# Editing a minibinder against a Bacteroidota cupin protein

The target was a cupin domain-containing protein from Bacteroidota.

Target sequence: MHNKASIILGTNKKSVKTKNSEYVFHISSSDTGGEISLYEAIFNKIGKNKNLHYHKVLTETFTVLEGEFYFNLDKEKLILKKNDSIVIPPLIIHGFRAKVPNSKLLIGFTDSPNRDDFFIGLSQIVNGELILNKAEINQFYNKYDQYQINE

Starting binder sequence: MKIEEAEKKLEKLFDKYLKEFLEIVEKYKNDKKKAKKKANELANKVLKAEIKIIKESGLNKEEAKEVFIRTGKMNDKFADLMAFVYKDEEEK

Folding the sequences together gives this model.
Amino acid sequence: MHNKASIILGTNKKSVKTKNSEYVFHISSSDTGGEISLYEAIFNKIGKNKNLHYHKVLTETFTVLEGEFYFNLDKEKLILKKNDSIVIPPLIIHGFRAKVPNSKLLIGFTDSPNRDDFFIGLSQIVNGELILNKAEINQFYNKYDQYQINE
Amino acid sequence: MKIEEAEKKLEKLFDKYLKEFLEIVEKYKNDKKKAKKKANELANKVLKAEIKIIKESGLNKEEAKEVFIRTGKMNDKFADLMAFVYKDEEEK
């Protein structure tokens, strides 16, 4: 039973890095039992991959903190700019990529236990520290309520 | 009744696509690259059809979650079959 507020000071936040990205854990899933988590994604380069996917349970939110992002939302293509937000409920196919270098995106999740482990595992896969074939990568995504569309 | 109805529709969907998957494996047993391509196309088709079934069911969030729990074994079976198609990549 947790009866008090949690304080996560800016100097104590952890992050995971890849060659071209960083994910800063503003509110870790472990801080809230997975009810809410909040990550800042920093992309050094223009994104090339849409990464189309959907979720079955969680709701995902995005707010652009810096730069610009392309978003795909089912069949629509959007450009979101600084301070624009989008809320994505379950069963909505979506993807995003940085439109300009050094873009920052605040990513929120509800109902996503172990979301910290998702970003840790993703960075390990991208960094080549964990070598998985395509089916195993999809199994990894599915473990965290993420269902990839291969297009 | 909505939950059971949606569950049965998903069961029929997965049975149909399991049959199609086995046909792909047999037809392309000597062309692993093409077998993988066709299996990926099938996997995307299954995922989109699953979404359509649930969206058209009228289920609320908790009911949809229950259906996904009940049909999770069928999803696991599909994931295992996909892993089998990609197994040969490890043996190079």
């Amino acid at each position: 039973m947790h009866n008090k507020a949690s304080i996560i000071l800016g100097t104590n936040k952890k992050s995971v890095k890849t060659k071209n990205s960083e994910y800063v854990f503003h509110i870790s899933s472990s801080d809230t039992g997975g009810e809410i988590s909040l990550y800042e994604a920093i992309f050094n380069k223009i994104g090339k991959n849409k990464n189309l996917h959907y979720h079955k349970v969680l709701t995902e939110t995005f707010t652009v903190l810096e730069g610009e992002f392309y978003f795909n939302l089912d069949k629509e293509k959007l450009i979101l700019k600084k301070n624009d937000s989008i809320v994505i409920p379950p069963l909505i196919i979506h993807g995003f990529r940085a439109k300009v270098p050094n873009s920052k995106l605040l990513i929120g999740f509800t109902d996503s236990p172990n979301r910290d482990d998702f970003f840790i595992g993703l960075s390990q896969i991208v960094n080549g520290e964990l070598i998985l074939n395509k089916a195993e990568i999809n199994q990894f995504y599915n473990k965290y309520d993420q269902y990839q569309i291969n297009e | 009744m909505k939950i059971e109805e949606a569950e049965k529709k998903l069961e029929k969907l997965f049975d149909k696509y399991l049959k199609e998957f086995l046909e792909i494996v047999e037809k392309y047993k000597n062309d692993k690259k093409k077998a993988k391509k066709k299996a990926n196309e099938l996997a995307n088709k299954v995922l989109k059809a699953e979404i359509k079934i649930i969206k058209e069911s009228g289920l609320n969030k908790e009911e949809a979650k229950e259906v996904f729990i009940r049909t999770g074994k069928m999803n696991d079976k599909f994931a295992d079959l996909m892993a089998f198609v990609y197994k040969d990549e490890e043996e190079k």

All structures and changes in binding described here came from computation, not measurement.

## Histidine in place of Asn44

With histidine in place of Asn44, in the binder's second helix, the design was far less likely to bind, by the model. The asparagine had rested against the target's Ile149 and Asn150 and hydrogen-bonded to the Asn150 backbone. The variant could not be placed reliably, but a bulkier, rigid ring may have fitted this loop poorly. The starting binder remained the current lead.

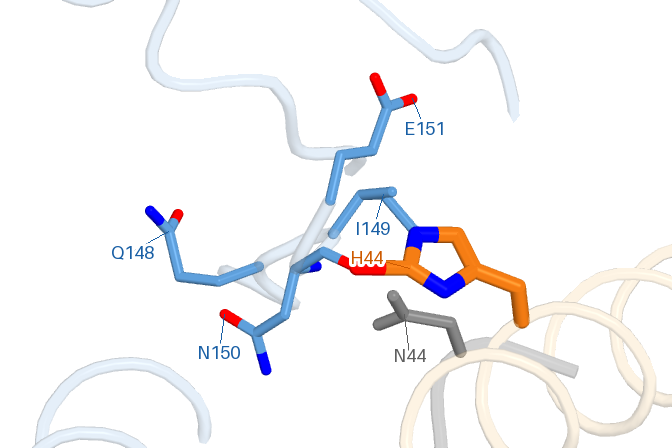
Histidine in place of Asn44 near target residues Gln148 to Glu151, with the old side chain gray, the new one orange and the target's residues blue. Only one of the repeated predictions is pictured each time, with dashes for its possible hydrogen bonds; the discussion ignores those that don't recur across predictions.

## Phenylalanine in place of Lys48, arginine in place of Glu50

Phenylalanine in place of Lys48 and arginine in place of Glu50, both in helix 2, were together predicted to impair binding severely. Lys48 had leaned on the target's Ile93, and Glu50 had formed a salt bridge with its Lys56. No dependable complex emerged. Arginine might have repelled Lys56, but the two edits could not be judged separately, and both were dropped.

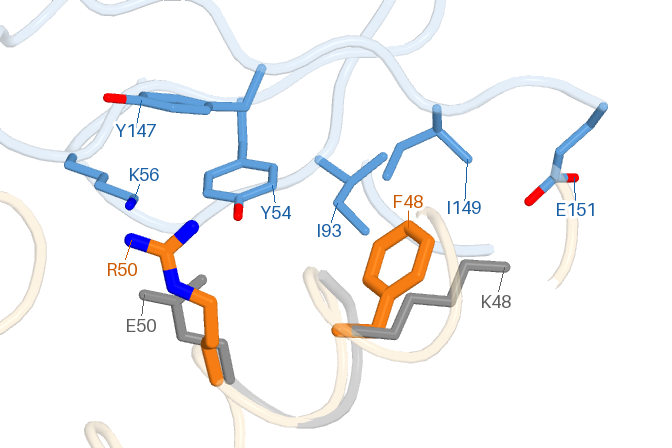
Phenylalanine in place of Lys48 and arginine in place of Glu50, overlaid on the earlier pose, near target residues including Lys56 and Ile93.

## Alanine in place of Lys55

The modelled interaction got much weaker with alanine in place of Lys55. This helix 2 lysine had lain against the target's Leu91 and hydrogen-bonded to its backbone. Alanine has neither the long hydrocarbon stem nor the amino tip, which may explain why the binder's position became uncertain. Lys55 stayed.

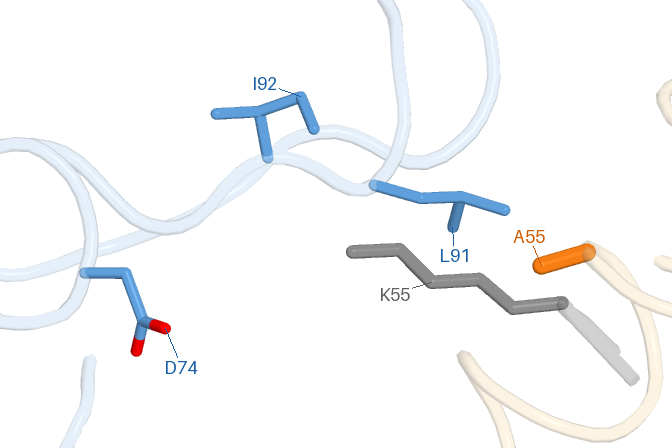
Alanine in place of Lys55, with the target's Asp74, Leu91 and Ile92.

## Aspartate in place of Phe68

Aspartate in place of Phe68, in helix 3, was expected to hurt binding. The ring had packed against the target's Lys56 and Leu91, whereas aspartate gave up that packing and sat near the like-charged Asp145. Elsewhere, the binder's Lys65 gained a salt bridge to target Asp111, and its Asn75 and Asp80 gained hydrogen bonds to target Lys56 and Gln139, respectively. These apparently did not compensate, and the edit was discarded.

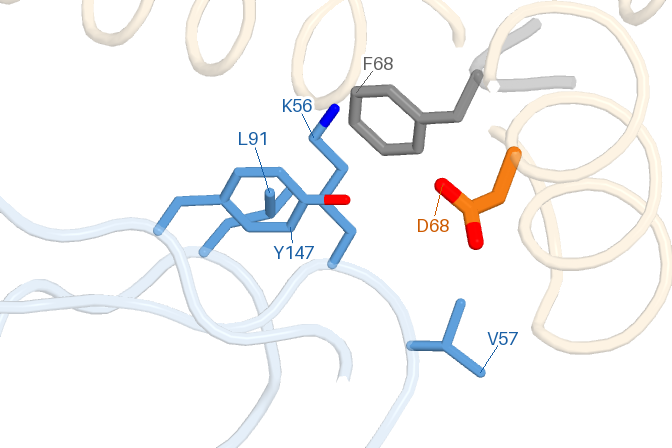
Aspartate in place of Phe68, with the target's Lys56, Val57, Leu91 and Tyr147.

## Histidine in place of Leu47

Histidine in place of Leu47, in helix 2, was predicted to improve binding greatly. Leucine had touched the target's Tyr54 and Ile149. Histidine kept both contacts, reached Tyr147 and added a hydrogen bond to Tyr54. A compact ring with polar nitrogens probably suited this site because tyrosines offer both flat surfaces and hydrogen-bonding groups. This design became the current lead.

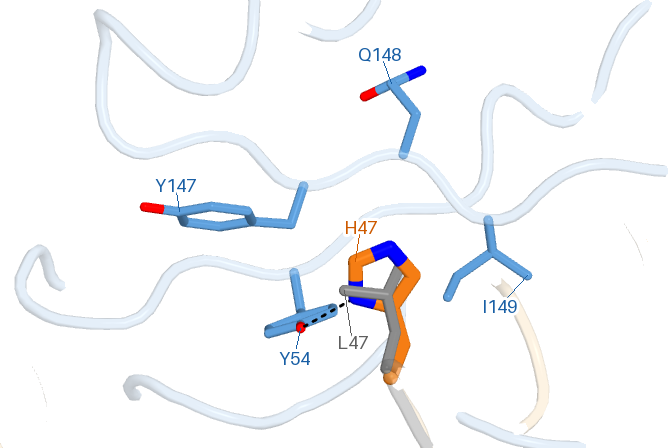
Histidine in place of Leu47, with the target's Tyr54, Tyr147, Gln148 and Ile149.

## Leucine in place of Phe68

Leucine in place of Phe68 left the design much less likely to bind than the current lead, by the model. Leucine still met the target's Lys56 and Leu91, although the salt bridge from binder Lys61 to target Asp111 disappeared. The local contacts did not explain so large a drop. Taken with the aspartate result, it suggested that the ring's size and shape mattered, beyond being nonpolar. Phe68 was retained.

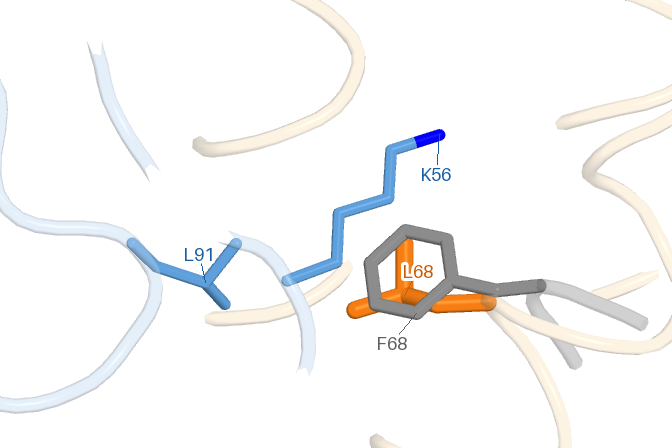
Leucine in place of Phe68, beside the target's Lys56 and Leu91.

## Tyrosine in place of His47

Tyrosine in place of the binder's His47 was expected to hurt binding badly. It packed against the target's Tyr54 and Ile149 but lost the hydrogen bond to Tyr54 and the contact with Tyr147, returning to the same partners as leucine. Binder Tyr86 also lost touch with target Asn133. Histidine's smaller ring and the placement of its nitrogens thus seemed more important than aromatic character, and His47 stayed.

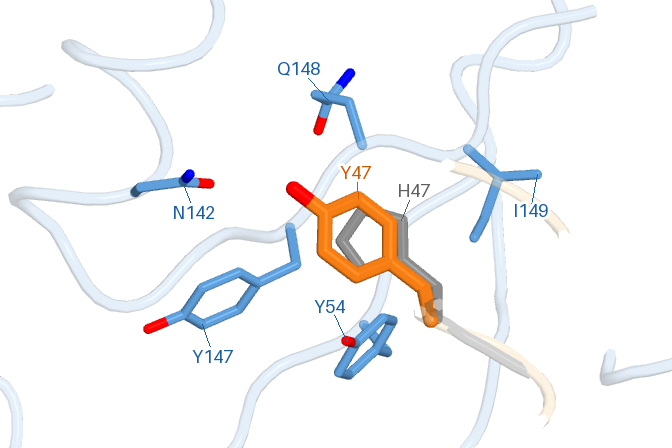
Tyrosine in place of His47, among target residues including Tyr54, Tyr147 and Ile149.

## Tryptophan in place of Lys55, arginine in place of Phe68

When the binder carried tryptophan in place of Lys55 and arginine in place of Phe68, the modelled interaction got far weaker. Both original residues had contacted the target's Leu91, and Phe68 its Lys56 too. The variant had no trustworthy binding arrangement. Since each position had already proved sensitive on its own, either edit could have been responsible, and neither was kept.

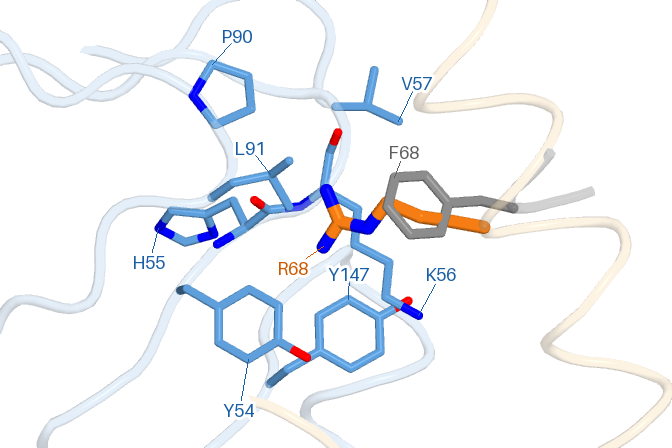
Arginine in place of Phe68, overlaid on the earlier pose, near target residues including Lys56, Val57 and Leu91.

## Glutamine in place of Glu50

Glutamine in place of the binder's Glu50 left predicted binding about the same. The salt bridge to the target's Lys56 became a hydrogen bond, suggesting that a neutral polar partner of similar length could serve as well as a charged one. The current lead kept its glutamate.

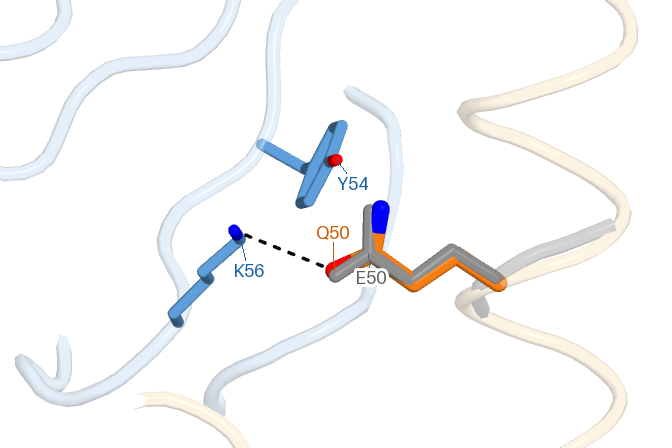
Glutamine in place of Glu50, with the target's Tyr54 and Lys56.

## Aspartate in place of Asn40

Aspartate in place of Asn40, in helix 2, was expected to help binding. Asparagine had simply rested on the target's Asn150. Aspartate preserved that contact, gained a backbone hydrogen bond with Asn150 and formed a salt bridge with the target's Lys134. The edit likely worked by adding a complementary charge with little change in shape. The design, carrying His47 and Asp40, became the current lead.

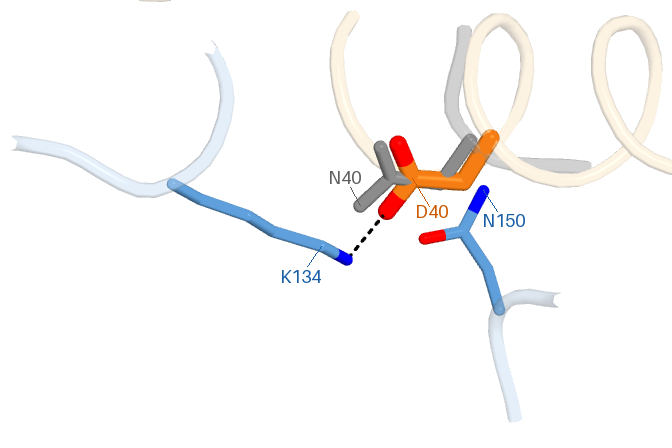
Aspartate in place of Asn40, with the target's Lys134 and Asn150.

## Tryptophan in place of Glu50

By the model, tryptophan in place of Glu50 made the design less likely to bind. The ring lay against the target's Lys56 without replacing the salt bridge, and binder Asn44 lost its contact with target Ile149. Given that glutamine had been tolerated, Lys56 seemed to prefer a hydrogen-bond acceptor here over added bulk. The edit was set aside.

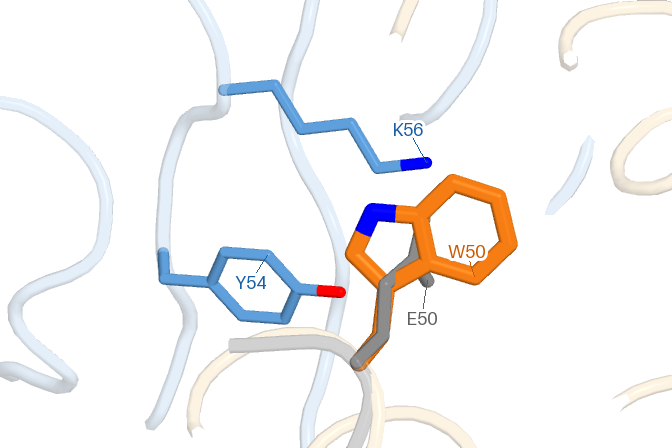
Tryptophan in place of Glu50, with the target's Tyr54 and Lys56.

## Arginine in place of Asn44

Arginine in place of Asn44 was predicted to impair binding. It kept the packing on the target's Ile149 and Asn150 and the bond to the Asn150 backbone, and it reached Glu151. However, a further hydrogen bond that Asn44 made to Asn150 in the current lead was lost. Binder Asp40 also came away from Asn150, and binder His47 from target Tyr147. As with histidine, a larger side chain appeared to fit poorly here, so Asn44 stayed.

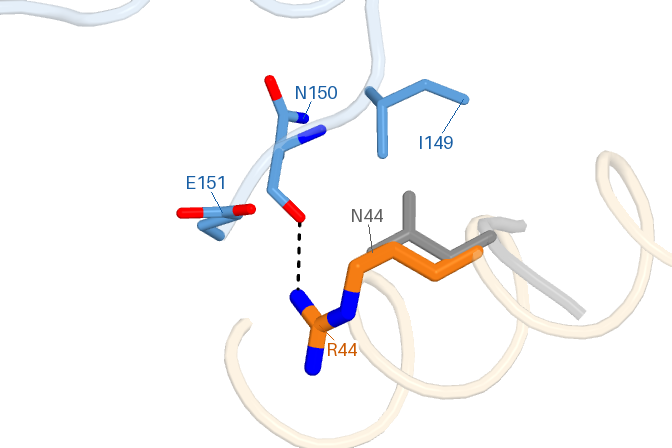
Arginine in place of Asn44, with the target's Ile149, Asn150 and Glu151.

## Aspartate in place of Glu91

With aspartate in place of the binder's Glu91, near the end of helix 3, the modelled interaction was essentially unchanged. Neither residue made lasting contact with the target, so shortening the side chain presumably had little to disturb. The edit was not carried forward.

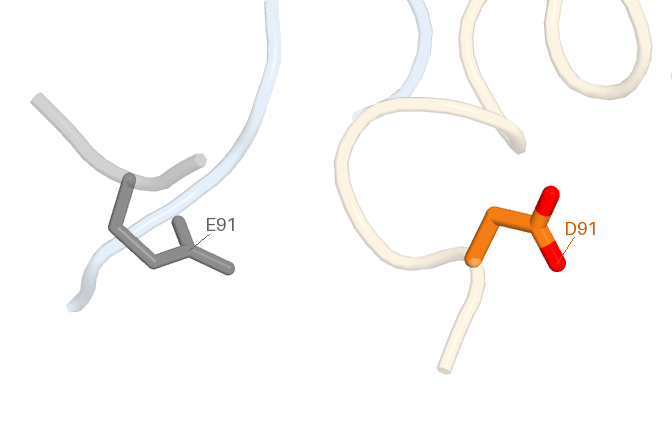
Aspartate in place of Glu91, with the old binder overlaid on the new pose and no target residue close enough to show.

## Leucine in place of Ala83, asparagine in place of Glu90

Leucine in place of Ala83 and asparagine in place of Glu90, both in helix 3, together made the design more likely to bind, by the model. Alanine had only grazed the target's Ala135 and Gln139, while leucine packed against both and against Glu136. Glu90 had no stable target contact in the current lead, whereas asparagine hydrogen-bonded to the target's Asn133 and Glu136. Fuller packing and a neutral partner for an acidic residue could each have helped, but their shares were unknown. Both edits entered the current lead.

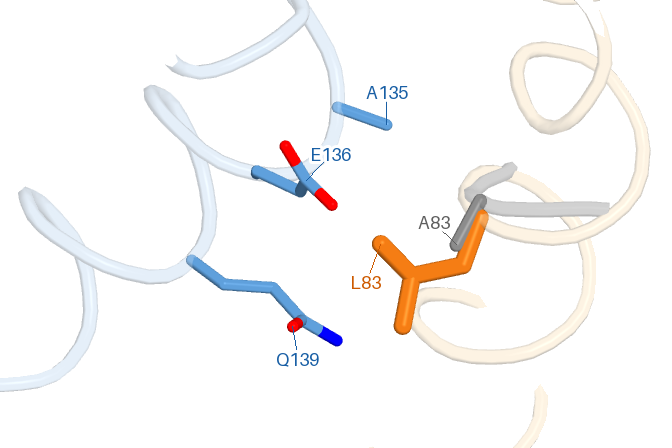
Leucine in place of Ala83, with the target's Ala135, Glu136 and Gln139.

## Lysine in place of Ala64

Lysine in place of Ala64, in helix 3, was expected neither to help nor to hurt appreciably. Like alanine, it made no persistent contact with the target, so its charge apparently found no partner there. The current lead was unchanged.

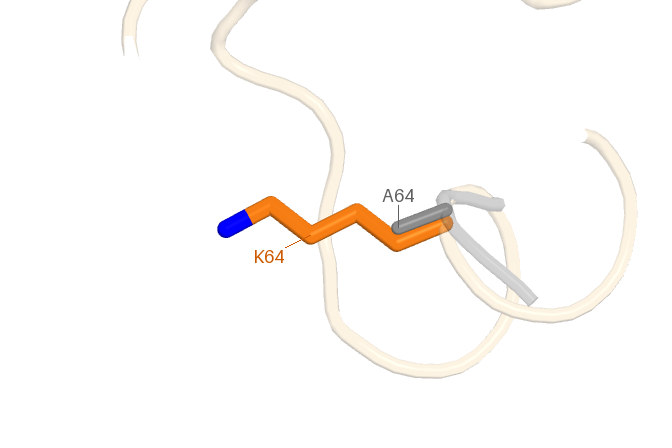
Lysine in place of Ala64, with no target residue near enough to show.

## The final design

The best design carried aspartate in place of Asn40, histidine in place of Leu47, leucine in place of Ala83 and asparagine in place of Glu90. It was predicted to bind far better than the starting binder, and its interface was modelled with confidence.

Final binder sequence: MKIEEAEKKLEKLFDKYLKEFLEIVEKYKNDKKKAKKKADELANKVHKAEIKIIKESGLNKEEAKEVFIRTGKMNDKFADLMLFVYKDENEK

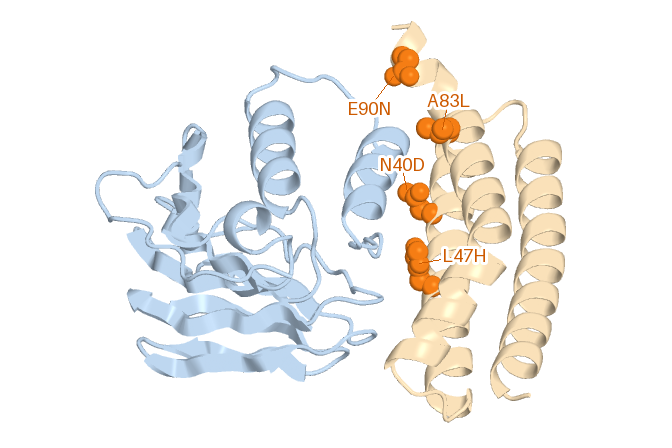
The final complex, with the target pale blue, the binder pale orange and the side chains that differ from the start as orange spheres.

## What this target wants from a binder

Along binder helix 2, the predictions favored histidine at 47, able to pack and hydrogen-bond at the target's Tyr54. They also favored small polar residues beside the target's Asn150: asparagine at 44, and aspartate at 40, where it paired with target Lys134. Position 50 suited glutamate or glutamine as a partner for target Lys56.

The target's Leu91 was covered by the binder's Lys55 and Phe68, both best retained, and by the untested Ile51 and Ile54. Farther along helix 3, the predictions favored leucine at 83 with asparagine at 90, as a pair, against the target's Asn133 to Gln139 stretch.

They argued against larger residues at binder position 44, tyrosine at 47, tryptophan at 50, alanine at 55, and aspartate or leucine at 68. The edits at 64 and 91, which made no steady contact with the target, offered no predicted gain.